# Mutating a minibinder against a bacterial DUF4440 domain-containing protein

Target, a bacterial DUF4440 domain-containing protein: MKNTLIAIVLLLLNATFTMAQNKDYIKEITQLSKDKWEWMADKNIEKLKTLFHGNAKFVHMSGTWDTERELEIIETGSIWYKKATIYDTAVEVSENTAVVWNRITLESVVRGNDAKVEFTVTEVYQKMEENWKMLAMTFSSVRDTHEIEK

Starting binder, 70 residues: QRSGGKLTARELLEEAREELKEEADGDPQAREIYEEISEVLEETEGDDPDNPRYQALIFYYLEYLEQVNR

Modelled complex:
């Protein structure tokens, strides 16, 4: 009887703590994803180097690159992610893993040519000690009527 | 194309198609992009030369150029 009540209270306390942490992580990662787009637009390599995991993969329509290649592309402006307009965001958190989906219009300059493309972009983050690292970023070309189901 | 002006999105894809034609026999990805551009240009004959469908293909082609120039 007494051990059963203690176990129930511990389960309830654990569930409350998990829900509070998830809400905090959702706020953190939502803001971090927005900041990431600004850092990409500003070619802020110092911030992006801190955010991107060294072994991350960046999935583009033409190929999949690692962190070193993506940072070089941003730094040189071979792809300049000039402005991401975010219409909708979905976030899911499981323990220390967070996934962000952004429905965006991306205004970019690619090898000197203007482009304006509709994407849903998937970003995968893992909290490592005190910092989130982005493990993956995937651009999925979509139509402008595309919605994220929630 | 127009002197002193920017290419339309369709004109840029037409140029991309011509450049990819020479690469298509030696590069499966170039062939894939060439075929997709050709299909879309055929499906959209007479459409607005800045048809939104062209933008994603332009982005794909330009990323392909970035990939192969590494």
């Amino acid at each position: 009887m007494k051990n059963t009540l203690i176990a129930i209270v511990l389960l309830l306390l654990n569930a409350t703590f998990t829900m509070a942490q998830n809400k905090d992580y959702i706020k953190e990662i939502t803001q971090l994803s927005k900041d990431k787009w600004e850092w990409m637009a500003d070619k802020n390599i110092e911030k992006l180097k801190t955010l991107f995991h060294g072994n991350a993969k960046f999935v583009h329509m033409s190929g999949t690159w690692d962190t070193e290649r993506e940072l070089e592309i941003i730094e040189t402006g071979s792809i300049w992610y000039k402005k991401a307009t975010i219409y909708d965001t979905a976030v899911e958190v499981s323990e220390n893993t967070a996934v962000v989906w952004n429905r965006i219009t991306l205004e970019s300059v690619v090898r000197g040519n203007d482009a304006k493309v509709e994407f849903t972009v998937t970003e995968v983050y893992q909290k490592m000690e005190e910092n989130w690292k982005m493990l993956a970023m995937t651009f999925s070309s979509v139509r402008d009527t595309h919605e994220i189901e929630k | 194309q127009r002197s002193g002006g920017k290419l339309t999105a369709r004109e840029l894809l037409e140029e991309a198609r011509e450049e990819l034609k020479e690469e298509a026999d030696g590069d499966p990805q170039a062939r894939e992009i060439y075929e997709e551009i050709s299909e879309v240009l055929e499906e959209t004959e007479g459409d607005d030369p800045d048809n939104p469908r062209y933008q994603a293909l332009i982005f794909y082609y330009l990323e392909y150029l970035e990939q192969v120039n590494r």

The target site is built mostly from strands. It includes nonpolar residues (Met61, Leu106, Val110, Val117, Phe119), polar ones (His60, Ser62, Ser78) and positively charged ones (Arg69, Arg111). All structures and binding effects here are computed predictions, not experimental findings. Each candidate is made by mutating the incumbent, the best binder so far.

1. With glutamine in place of Phe59 and isoleucine in place of Leu62, both in binder helix 3, the candidate scores below the starting design. Neither design is placed reliably on the target, so contacts cannot explain the drop.

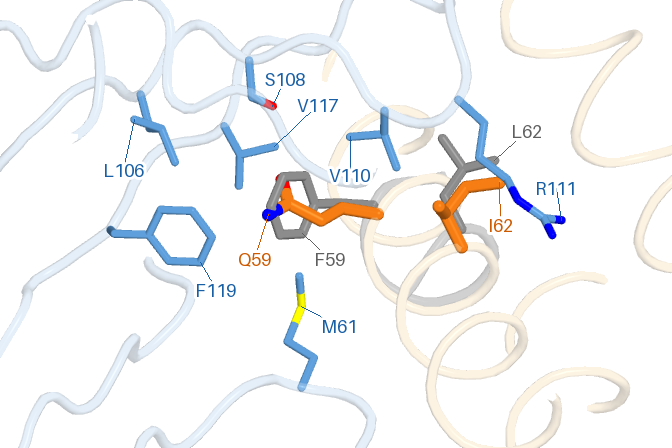
Gln59 and Ile62 near target Met61, Val110 and Phe119, with old side chains gray, new ones orange and target residues blue. In every panel, a dashed line is a polar contact in that particular model; the discussion ignores those that don't recur across predictions.

2. Methionine in place of Gln55 and asparagine in place of Phe59, also in helix 3, make binding less likely, by the model. Again a polar amide replaces the aromatic ring, but the binding position remains uncertain, as does the cause.

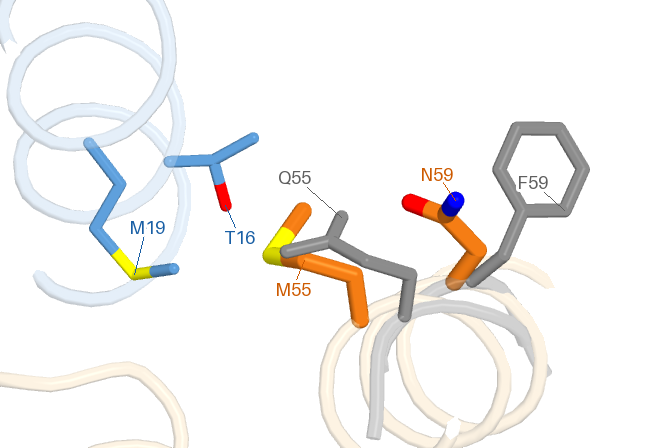
Met55 and Asn59 with target Thr16 and Met19, the old binder overlaid on the new pose.

3. Phenylalanine in place of Tyr60 and aspartate in place of Glu66 score about level with the start, which stays the incumbent. Removing a hydroxyl and shortening an acid on helix 3 leave the complex unresolved.

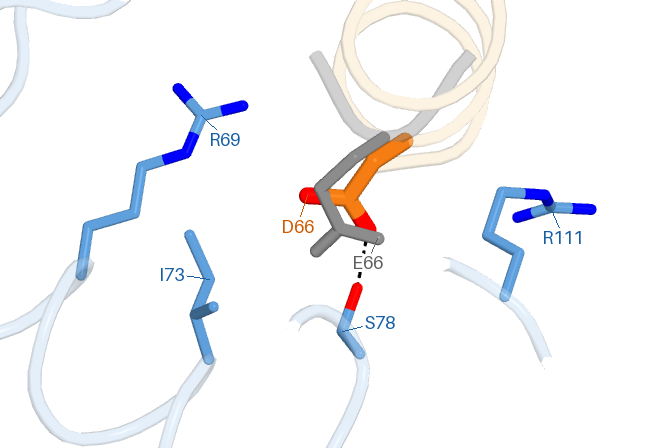
Aspartate in place of Glu66, near target Arg69, Ser78 and Arg111.

4. The candidate with glycine in place of Phe59 and valine in place of Leu62 scores below the incumbent. Both mutations shed nonpolar surface and generally suit helices less well, though there is no dependable structure to support that explanation.

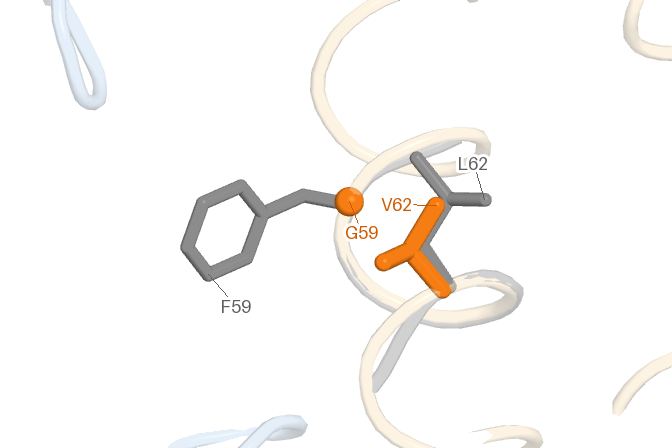
Gly59 and Val62, the old binder overlaid on the new pose, with no target residue near enough to draw.

5. Tyrosine in place of Phe59, with isoleucine in place of Leu62, leaves predicted binding about unchanged and is not kept. Placement is still uncertain. Candidate 1 differs only in having glutamine at 59, which suggests that an aromatic ring is preferable there.

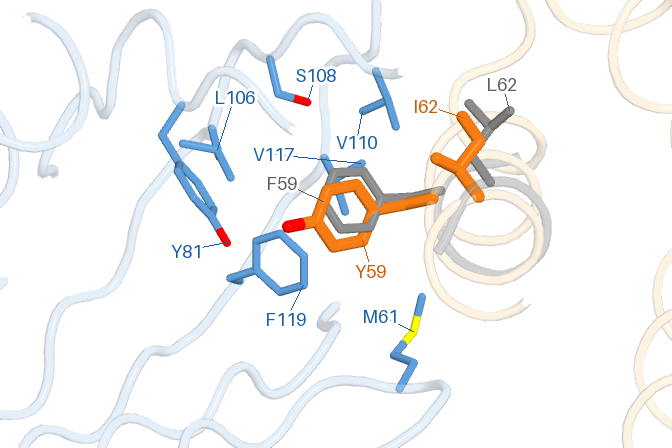
Tyr59 and Ile62 near target Met61, Tyr81, Val110 and Phe119.

6. With serine in place of Tyr60 and glutamine in place of Glu63, the design is less likely to bind, by the model. Helix 3 loses a ring and a charge, and no trustworthy contacts show which matters.

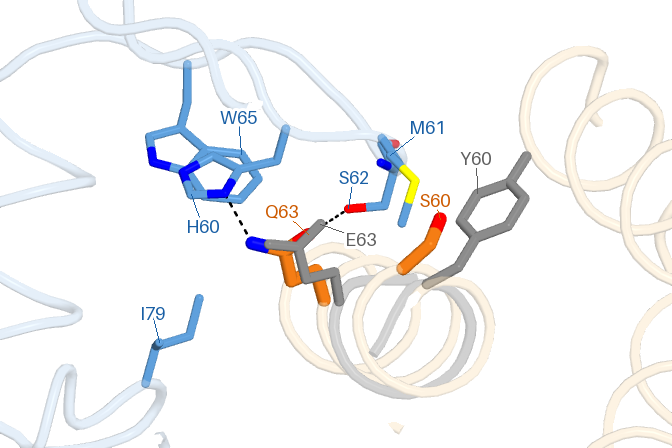
Ser60 and Gln63 near target His60, Met61 and Ser62.

7. Serine in place of Gln55 and glutamate in place of Asn69 score about the same as the incumbent. Contacts can now be read: binder Ser55 grazes target Lys116 and Val117, and binder Glu69 forms a salt bridge with target Arg111. The pair brings no net gain, so the start is retained.

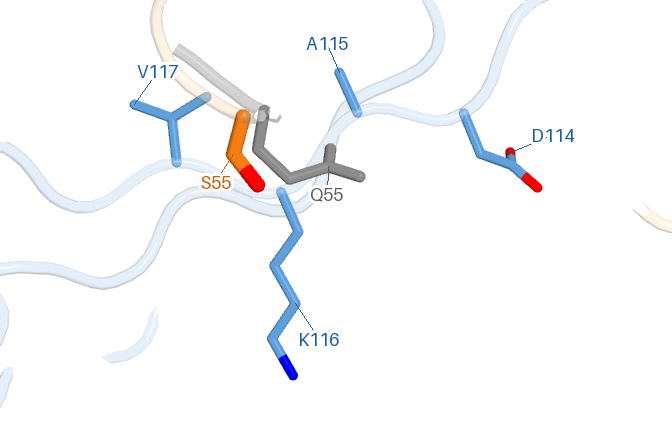
Serine in place of Gln55, near target Lys116 and Val117.

8. With aspartate in place of Glu63 and asparagine in place of Gln67, the modelled interface improves greatly, giving a new incumbent. Where the start had no settled placement, binder Asp63 now hydrogen bonds to target His60 and Ser62. Binder Asn67 bonds to the target's Ser62 backbone, rests against its Trp65 and makes a main-chain bond to its Arg69. Each mutation removes one methylene while keeping the functional group, plausibly letting helix 3 sit close to the target. Their separate contributions are unknown.

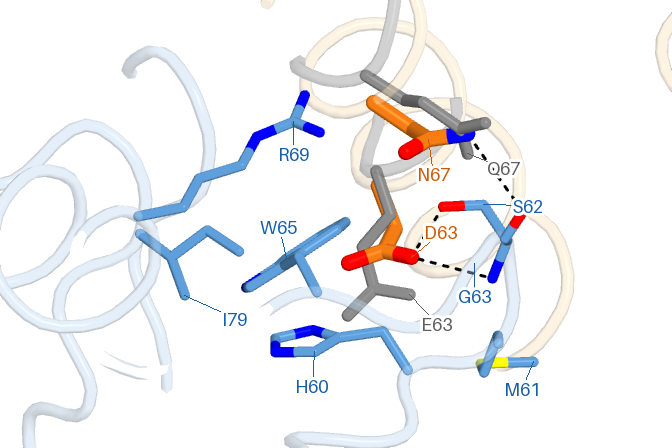
Asp63 and Asn67 near target His60, Ser62, Trp65 and Arg69.

9. Phenylalanine in place of Asp63 and serine in place of Val68 score far below the incumbent. The binder no longer docks reliably. Its Val68 only brushed target Arg69, so exchanging Asp63's hydrogen bonding carboxylate for a bulky ring is the likelier cause.

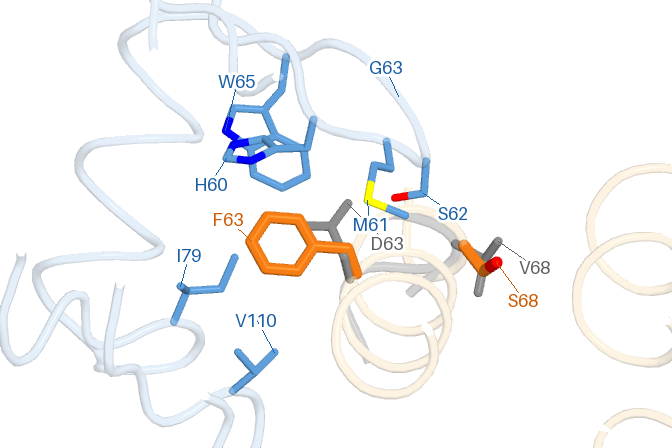
Phe63 and Ser68 with target His60, Ser62 and Trp65.

10. Given histidine in place of Gln29, in helix 2, and glutamine in place of Tyr60, the modelled interface deteriorates sharply. Binder His29 lacks glutamine's hydrogen bond to the target's Ser62 backbone. Binder Gln60 still touches target Met61 but trades packing against Ser62 for a main-chain bond. The binder's unchanged Asp63 also loses bonds to that serine, suggesting that it depends on its neighbours for positioning.

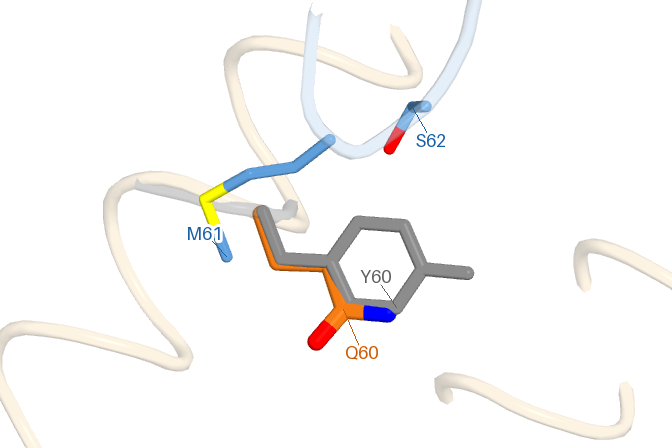
Glutamine in place of Tyr60, beside target Met61 and Ser62.

11. Asparagine in place of Tyr64 and proline in place of Leu65 make binding far less likely, by the model. Binder Tyr64 had skimmed target Ser62, and binder Leu65 had leaned on target Arg111; now no definite placement emerges. Proline lacks a backbone amide hydrogen and may distort helix 3.

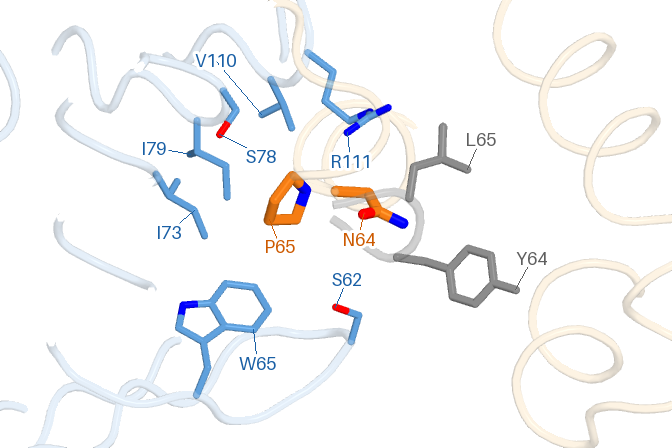
Asn64 and Pro65 overlaid on the earlier pose, with target Ser62, Trp65 and Arg111.

12. With isoleucine in place of Tyr60 and tyrosine in place of Asn67, the candidate scores far below the incumbent. Binder Tyr67 reaches target Gly63 but lacks asparagine's bond to the target's Ser62 backbone. Binder Ile60 keeps only target Met61, and binder Asp63 loses its packing and main-chain bond with Ser62. The fit around that serine again appears disturbed.

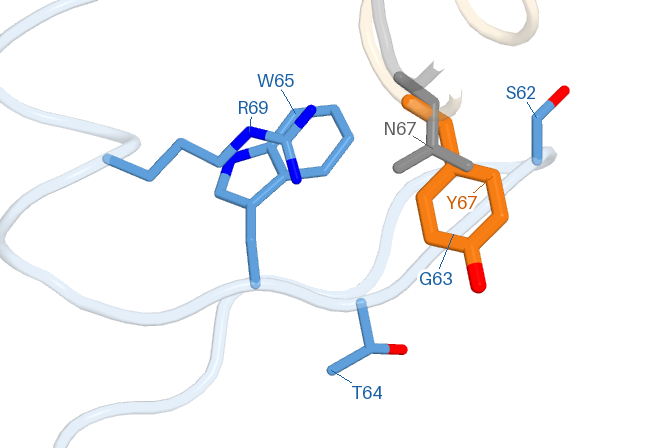
Tyrosine in place of Asn67, near target Ser62, Gly63 and Trp65.

13. Arginine in place of Ala56 and glutamate in place of Asn69 score above the incumbent, and both are carried forward. Binder Ala56 lightly touched target Met61, Val117 and Ser141, whereas the longer arginine packs against that methionine. Binder Glu69 turns a glancing contact with target Arg111 into a salt bridge. Either may help, although the same bridge brought no net gain in candidate 7's different background.

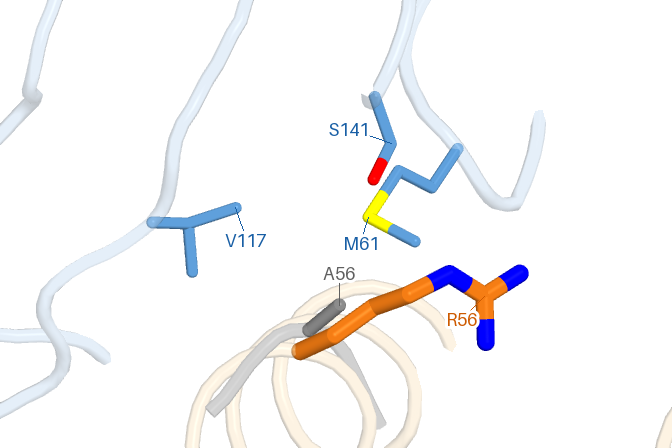
Arginine in place of Ala56, near target Met61, Val117 and Ser141.

14. With leucine in place of Arg56 and phenylalanine in place of Tyr60, the modelled interface deteriorates. Both positions still meet target Met61, and the ring still meets target Ser62. A charge and a hydroxyl are gone, but the contacts do not explain the decline.

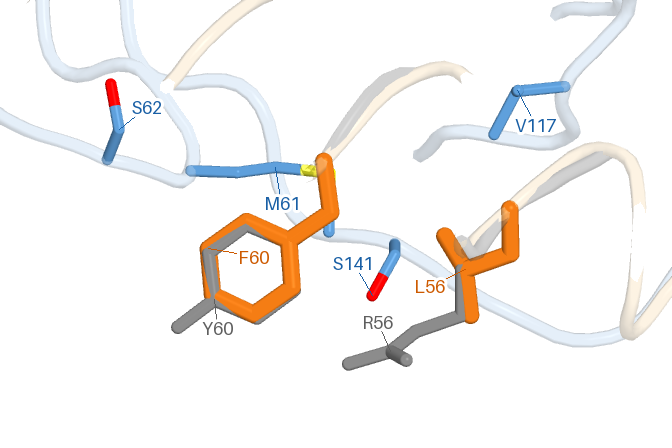
Leu56 and Phe60 near target Met61, Ser62 and Val117.

15. Glutamine in place of Phe59 and threonine in place of Glu66 leave the design far less likely to bind, by the model. Its placement becomes uncertain. Binder Phe59 had nestled among target Met61, Leu106, Val110, Ala115, Val117 and Phe119, a nonpolar patch ill suited to an amide. Binder Glu66 had hydrogen bonded to target Ser78 and formed a salt bridge with target Arg111, which neutral threonine cannot make. Both losses probably matter.

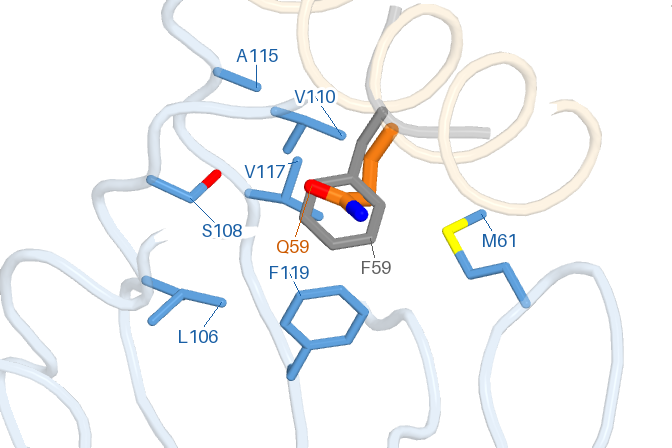
Gln59 overlaid on the earlier pose, among target Met61, Leu106, Val110, Val117 and Phe119.

16. Valine in place of Tyr60 and glutamine in place of Arg70, the binder's last residue, score far below the incumbent. Glutamine removes a like charge near target Arg69, but any benefit is outweighed. Valine gives up tyrosine's packing against target Ser62 for a main-chain bond, and binder Asp63 loses bonds to that serine, echoing candidate 10. The salt bridge from binder Lys6 to target Asp114 also disappears.

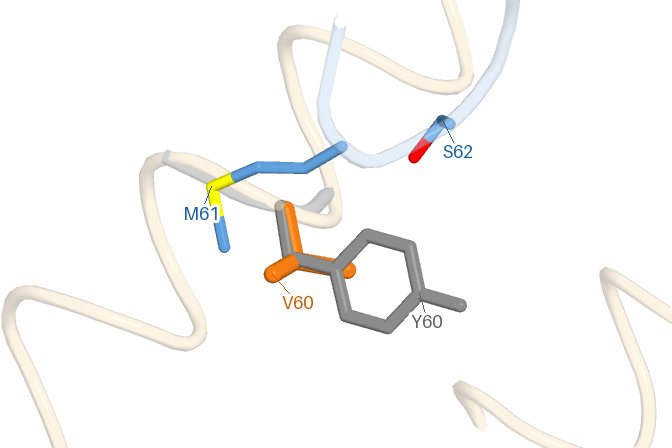
Valine in place of Tyr60, beside target Met61 and Ser62.

17. With phenylalanine in place of Gln29 and isoleucine in place of Arg56, the modelled interface deteriorates greatly. Isoleucine keeps target Met61 and adds packing against target Val117 and Ser141. Phenylalanine, however, cannot supply glutamine's hydrogen bond to the target's Ser62 backbone, and binder Asp63 loses packing there. The added nonpolar contact apparently does not compensate.

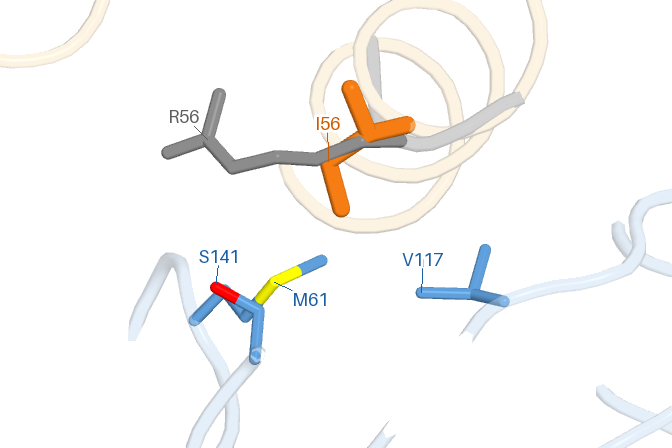
Isoleucine in place of Arg56, near target Met61, Val117 and Ser141.

18. Glutamate in place of Asp63 and asparagine in place of Glu69, both reversions, score below the incumbent. Binder Glu63 keeps aspartate's hydrogen bonds and also reaches target Trp65, while binder Asn69 forfeits the salt bridge to target Arg111. That loss may explain the decline, but contacts also shift at binder Gln55, Glu66 and Asn67, so the longer acid could contribute.

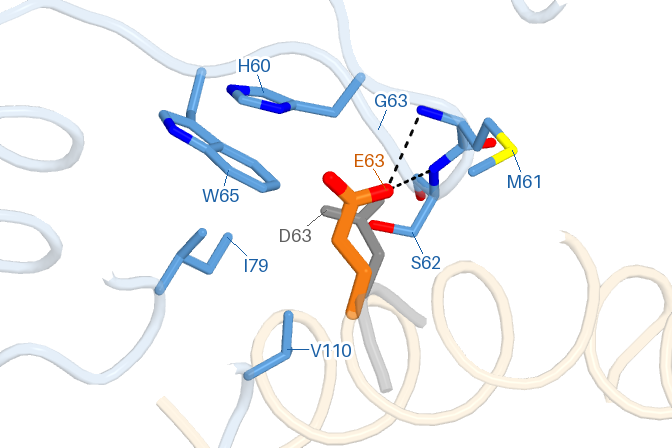
Glutamate in place of Asp63, near target His60, Ser62 and Trp65.

The best design overall is candidate 13, carrying Arg56, Asp63, Asn67 and Glu69. It scores far above the start, and its interface is predicted with confidence.

Final binder: QRSGGKLTARELLEEAREELKEEADGDPQAREIYEEISEVLEETEGDDPDNPRYQRLIFYYLDYLENVER

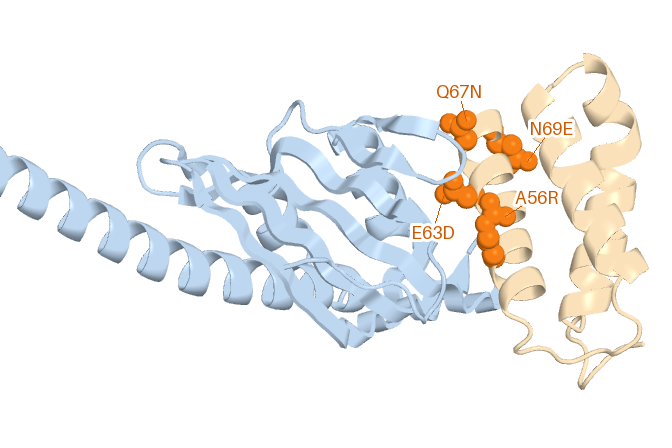
The final complex, with the target pale blue, the binder pale orange and the mutated Arg56, Asp63, Asn67 and Glu69 as orange spheres.

The predictions favor an interface carried by an unbroken helix 3, although paired mutations make most single-position preferences inferences. Around target His60, Met61 and Ser62, they favor short hydrogen bonding side chains, binder Asp63 and Asn67, supported by Gln29, Tyr60 and Arg56. The target's nonpolar patch suits an aromatic ring at binder position 59, with Leu62 alongside, and target Arg111 suits glutamates at binder positions 66 and 69.

The predictions disfavor small or amide side chains at binder position 59, nonaromatic ones at 60, rings at 29, 63 or 67, and proline within helix 3. Above all, they favor preserving the hydrogen bonds around target Ser62 over adding packing elsewhere.